An arginine in a loop of the sporulation protein YqfC, from Bacillota, lent its backbone to hydrogen bonds with a designed nanobody. The rest of the site combined hydrophobic strand residues with charged and polar side chains. All structures here were predicted, and the binding outcomes were computed from them rather than measured.

Target sequence: MSLRDFQRKFKKQISDFFEIPSDIMFDLPKIVLVGNLQVFIENHRGIVEYTTEKVRIKVGEGEVGISGANLLLRNIKTDEICVEGQIKSLTFLQSGEVW

Starting nanobody, numbered sequentially along the chain: QVQLVESGGGLVQAGGSLRLSCAASGSIDNILSMGWYRQAPGKQRELVAVIYFGGATDYADSVEGRSTISSDNAKNTVYLQLSSLKPEDTAVYYCNARKLIGTPGGTLEDYWGQGTQVTVSS

The arginine, target R45, paired with G55 and A56 of the nanobody's CDR2, while L32 in CDR1 rested on target I47 and CDR3 reached target Y50, L73 and R74. Each design added substitutions to the baseline, the best nanobody up to that point.

The first design was Y52→I + L100→W. Y52 in CDR2 had covered target G46, I47, V48 and K58, and L100 in CDR3 had met target Y50 and L73. The variant was predicted to bind far more weakly than the baseline, with no dependable placement. Lost aromatic surface or an oversized indole could each have been responsible.

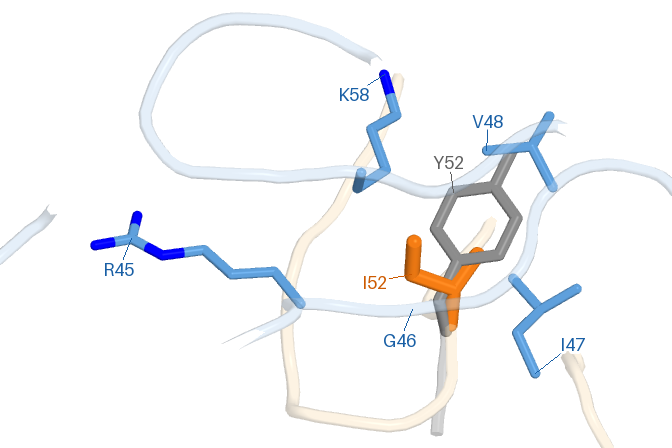
Y52→I beside target G46, I47, V48 and K58, with the old side chain gray, the new one orange and the target blue. Each close-up shows one of several predicted models, with close polar atoms joined by dashes; a bond that most other predictions lack is treated as absent in the text.

F53→Y + D58→E altered CDR2, where F53 lay against target I76, K77 and T78 and D58 formed a salt bridge with target K58. The pair pushed predicted binding sharply downward and left the pose unresolved. Although both substitutions were conservative, an added hydroxyl or a longer acid may not have fitted.

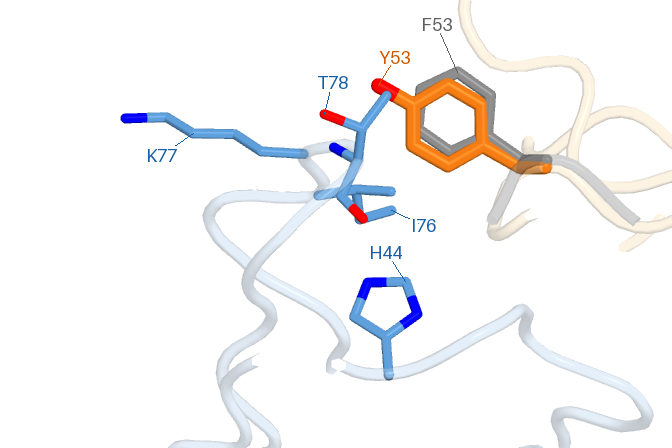
F53→Y near target H44, I76, K77 and T78.

G55→D + P104→F replaced a glycine bonded to the target R45 backbone and a CDR3 proline resting on target R74. The model estimated essentially unchanged binding, so the baseline stood. D55 kept the backbone bond and added a salt bridge to R45, and binder L108 reached target Y50, but F104 made no lasting contact. Gains and losses may have cancelled.

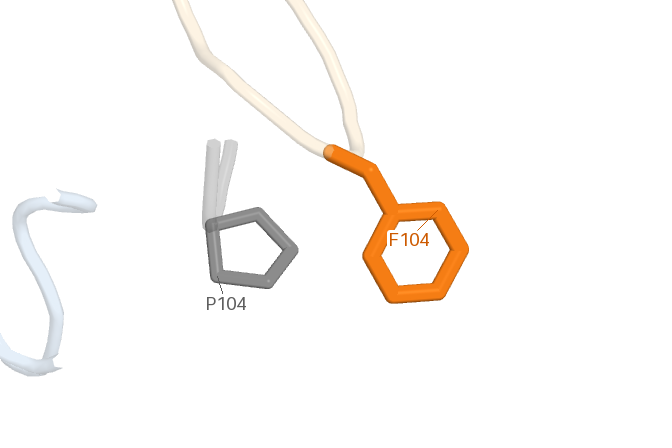
P104→F, with no target residue near enough to draw.

G54→Q added a side chain where CDR2 only brushed target H44, R45 and G46. This variant was expected to bind much less tightly, and could not be placed reliably. Glycine takes little room and permits unusual backbone angles, either of which this turn may have needed.

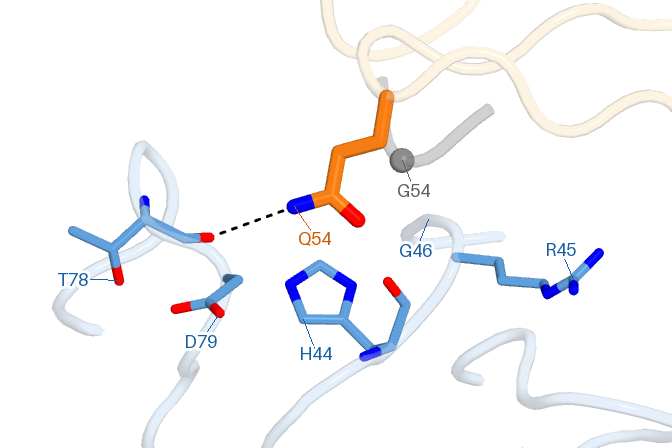
G54→Q near target H44, R45, G46, T78 and D79.

A56→Y + G105→F enlarged two small residues. A56 had bonded to the target R45 backbone and packed against R45 and K58, while G105 in CDR3 had grazed target Y50 and L72. Predicted binding was far weaker, and no credible complex emerged. Either ring might have crowded the interface.

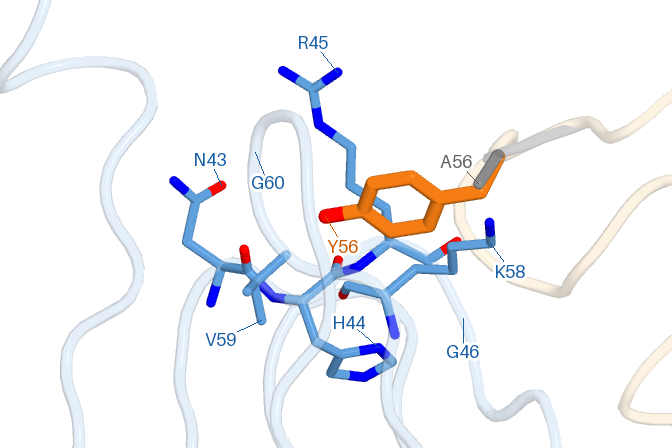
A56→Y near target R45, G46 and K58.

G106→P + T107→R changed a CDR3 glycine that skimmed target Y50 and a threonine with no stable partner. Together they moved computed binding upward and became the baseline. P106 packed against target Y50 and L72, R107 brushed Y50, and binder L108 gained target E49 and Y50. The loop seemed better seated, though neither substitution could be credited alone.

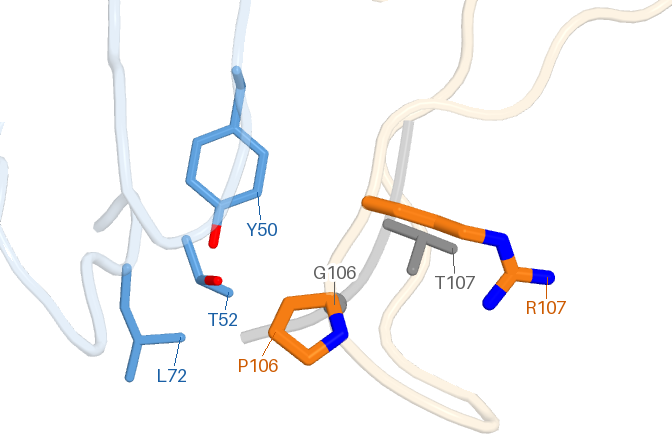
G106→P + T107→R beside target Y50, T52 and L72.

L100→Y exchanged the leucine on target Y50 and L73 for a phenol. The model estimated stronger binding, and the substitution was kept. Y100 retained both contacts, reached target I76 and hydrogen-bonded to the L73 backbone. Binder N30 also met I76, while L108 left E49. Tyrosine probably suited this patch by combining a broad hydrophobic face with a polar tip.

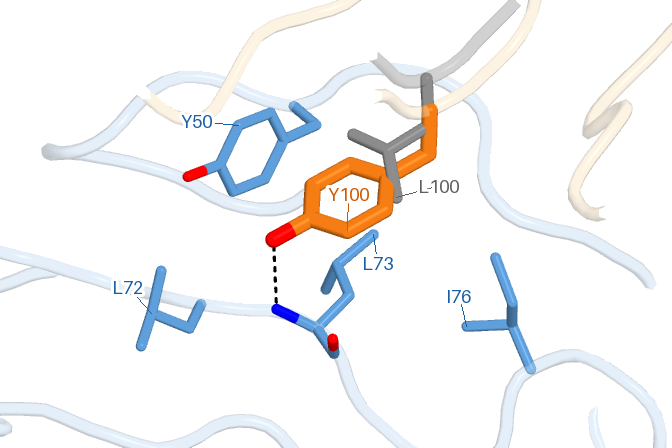
L100→Y among target Y50, L72, L73 and I76.

N30→W + Y52→N replaced the CDR1 asparagine on target I76 and the tyrosine then covering target G46, V48 and K58. The variant was expected to bind far less tightly, and its pose was uncertain. Loss of the ring at 52 was again a plausible cause, but so was the bulk of W30.

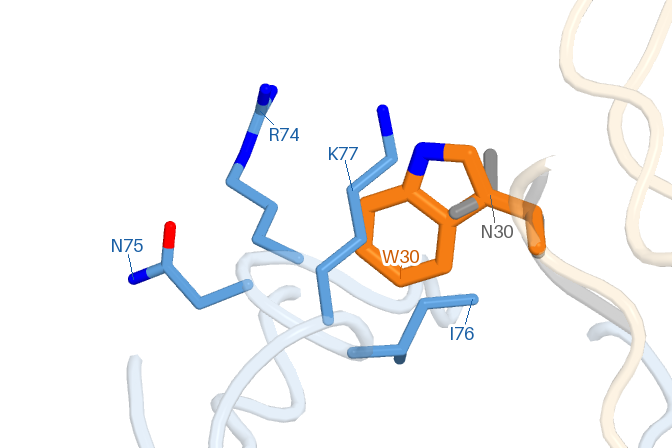
N30→W near target R74, N75, I76 and K77.

Y100→K removed the phenol that packed on target Y50, L73 and I76 and bonded to the L73 backbone. Predicted binding fell far below the baseline, without a trustworthy pose. A flexible, charged side chain presumably matched poorly with a hydrophobic patch that had accepted leucine and tyrosine.

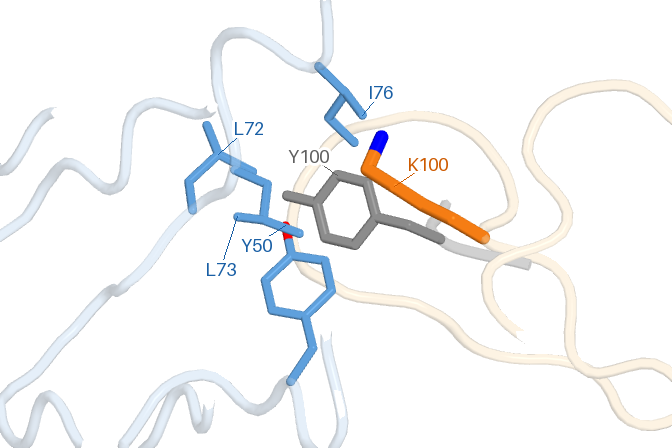
Y100→K among target Y50, L72, L73 and I76.

G54→W placed an indole at the glycine lightly touching target H44, R45 and G46. It drove modelled binding steeply down, and no convincing arrangement was found. Since polar glutamine had fared similarly, the difficulty seemed to lie in space or backbone shape more than in polarity.

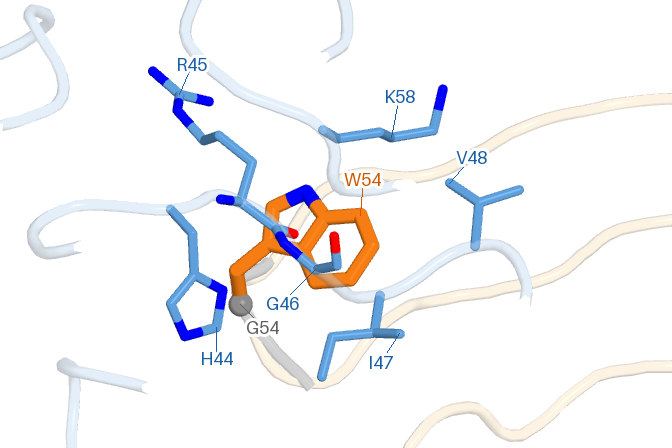
G54→W near target H44, R45, G46 and I47.

F53→N + T103→E replaced the ring lying on target H44, I76, K77 and T78, and a CDR3 threonine without steady contact. The model estimated improved binding, and both were carried forward. N53 traded that packing for a hydrogen bond to the target K77 backbone, while E103 remained unengaged. A smaller residue may have suited this loop, although an indirect effect of E103 could not be excluded.

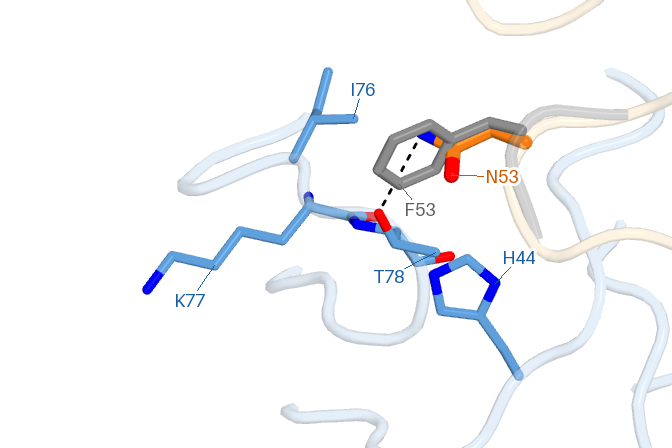
F53→N near target H44, I76, K77 and T78.

N53→I + P106→G gave up the bond to target K77 and the proline on target Y50 and L72. This variant was expected to bind more tightly, and became the baseline. I53 packed against target K77 and T78, whereas G106 only grazed target Y50, T52 and L72. Compact packing at 53 may have helped, but the contacts did not clearly explain the gain. Evidently neither the bond nor the proline was indispensable.

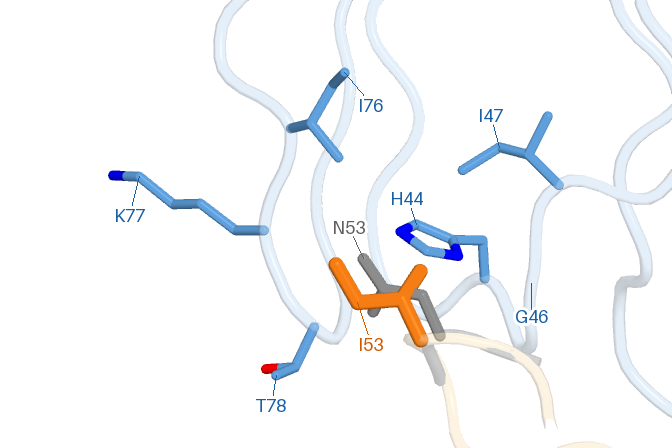
N53→I near target H44, I76, K77 and T78.

A56→V + Y100→F branched the alanine against target R45 and K58 and removed the hydroxyl from the tyrosine bonded to target L73. Binding was predicted to be much weaker, with no settled pose. Because leucine had been tolerated at 100 without a hydroxyl, crowding at 56 seemed the likelier cause, though it was not isolated.

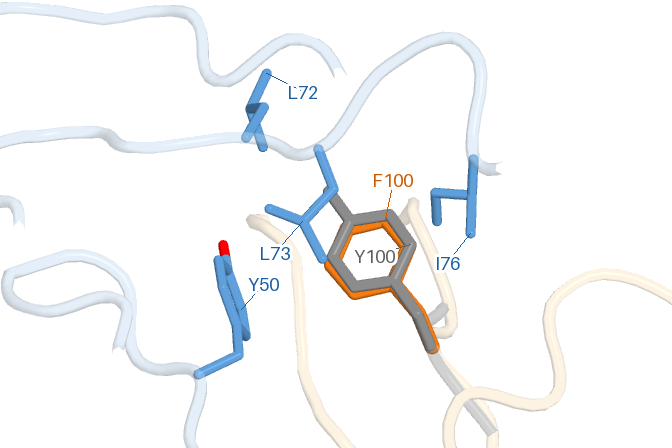
Y100→F among target Y50, L72, L73 and I76.

Y100→L + D110→S restored leucine in place of the tyrosine on target Y50, L73 and I76, and changed a CDR3 aspartate lacking a stable partner. The pair lowered computed binding and was not kept. L100 preserved the packing but lost the hydrogen bond, and S110 stayed unengaged. The binder's G106 backbone bonded to target Y50, while N30 left target I76 and I53 left target K77. The decline was consistent with tyrosine's earlier advantage.

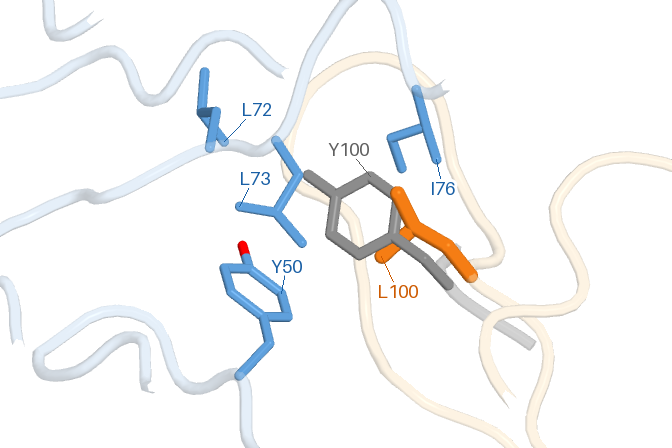
Y100→L among target Y50, L72, L73 and I76.

D58→W + Y100→W replaced both the acid paired with target K58 and the tyrosine bonded to target L73. The model estimated a large loss of binding and could not position the nanobody reliably. Tryptophan could not form the salt bridge at 58, and may have been too large at 100.

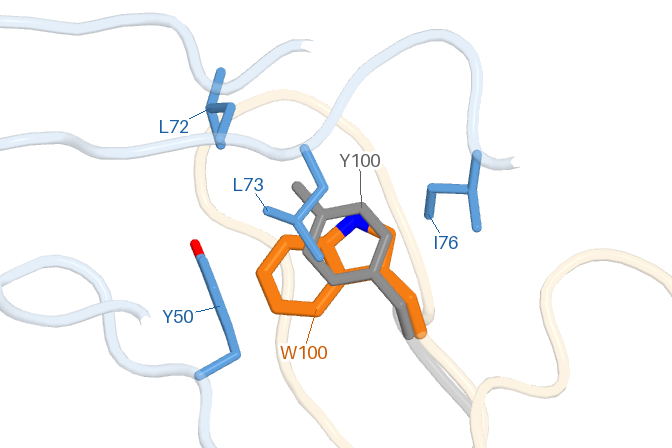
Y100→W among target Y50, L72, L73 and I76.

Y52→D + Y100→E put acids in place of the tyrosines covering target G46 to V48 and K58, and Y50, L73 and I76, respectively. The variant was expected to bind far less tightly, and its placement was indeterminate. Burying carboxylates against these largely hydrophobic surfaces was probably costly.

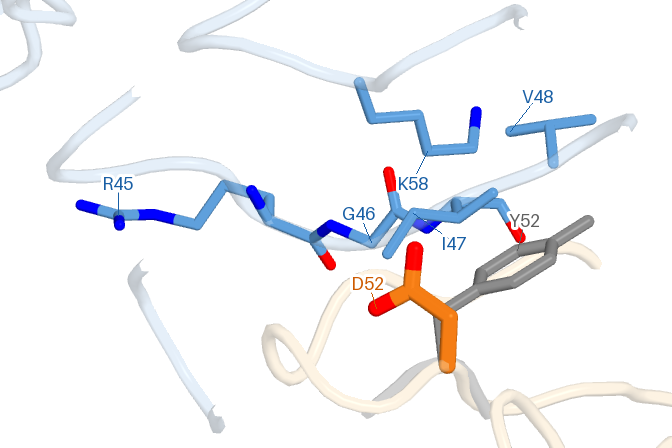
Y52→D near target G46, I47, V48 and K58.

The best design overall carried F53→I + L100→Y + T103→E + T107→R. It had a confidently modelled interface and was predicted to bind far better than the starting nanobody.

Final sequence: QVQLVESGGGLVQAGGSLRLSCAASGSIDNILSMGWYRQAPGKQRELVAVIYIGGATDYADSVEGRSTISSDNAKNTVYLQLSSLKPEDTAVYYCNARKYIGEPGGRLEDYWGQGTQVTVSS

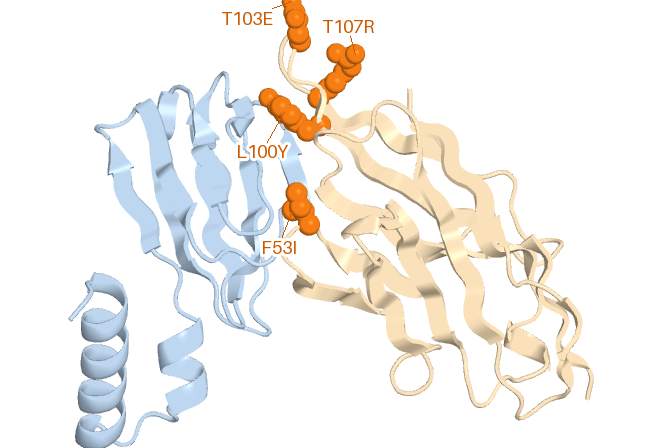
The final complex, with the target pale blue, the nanobody pale orange and side chains that differ from the start as orange spheres.

Against this target, the predictions favored a compact CDR2 turn, with G54, G55 and A56 hydrogen-bonded to the target R45 backbone, flanked by an aromatic Y52 over target G46 to V48 and an acidic D58 facing target K58. They also favored tyrosine at 100, covering target Y50, L73 and I76 and bonding to the L73 backbone. A medium-sized hydrophobic residue at 53 fitted target K77 and T78, and binder N30, L32 and L108 supplied supporting contacts. Replacing G54 or putting lysine at 100 was clearly disfavored. Enlarging A56 and replacing Y52 or D58 also appeared best avoided, although those substitutions were only ever made alongside others.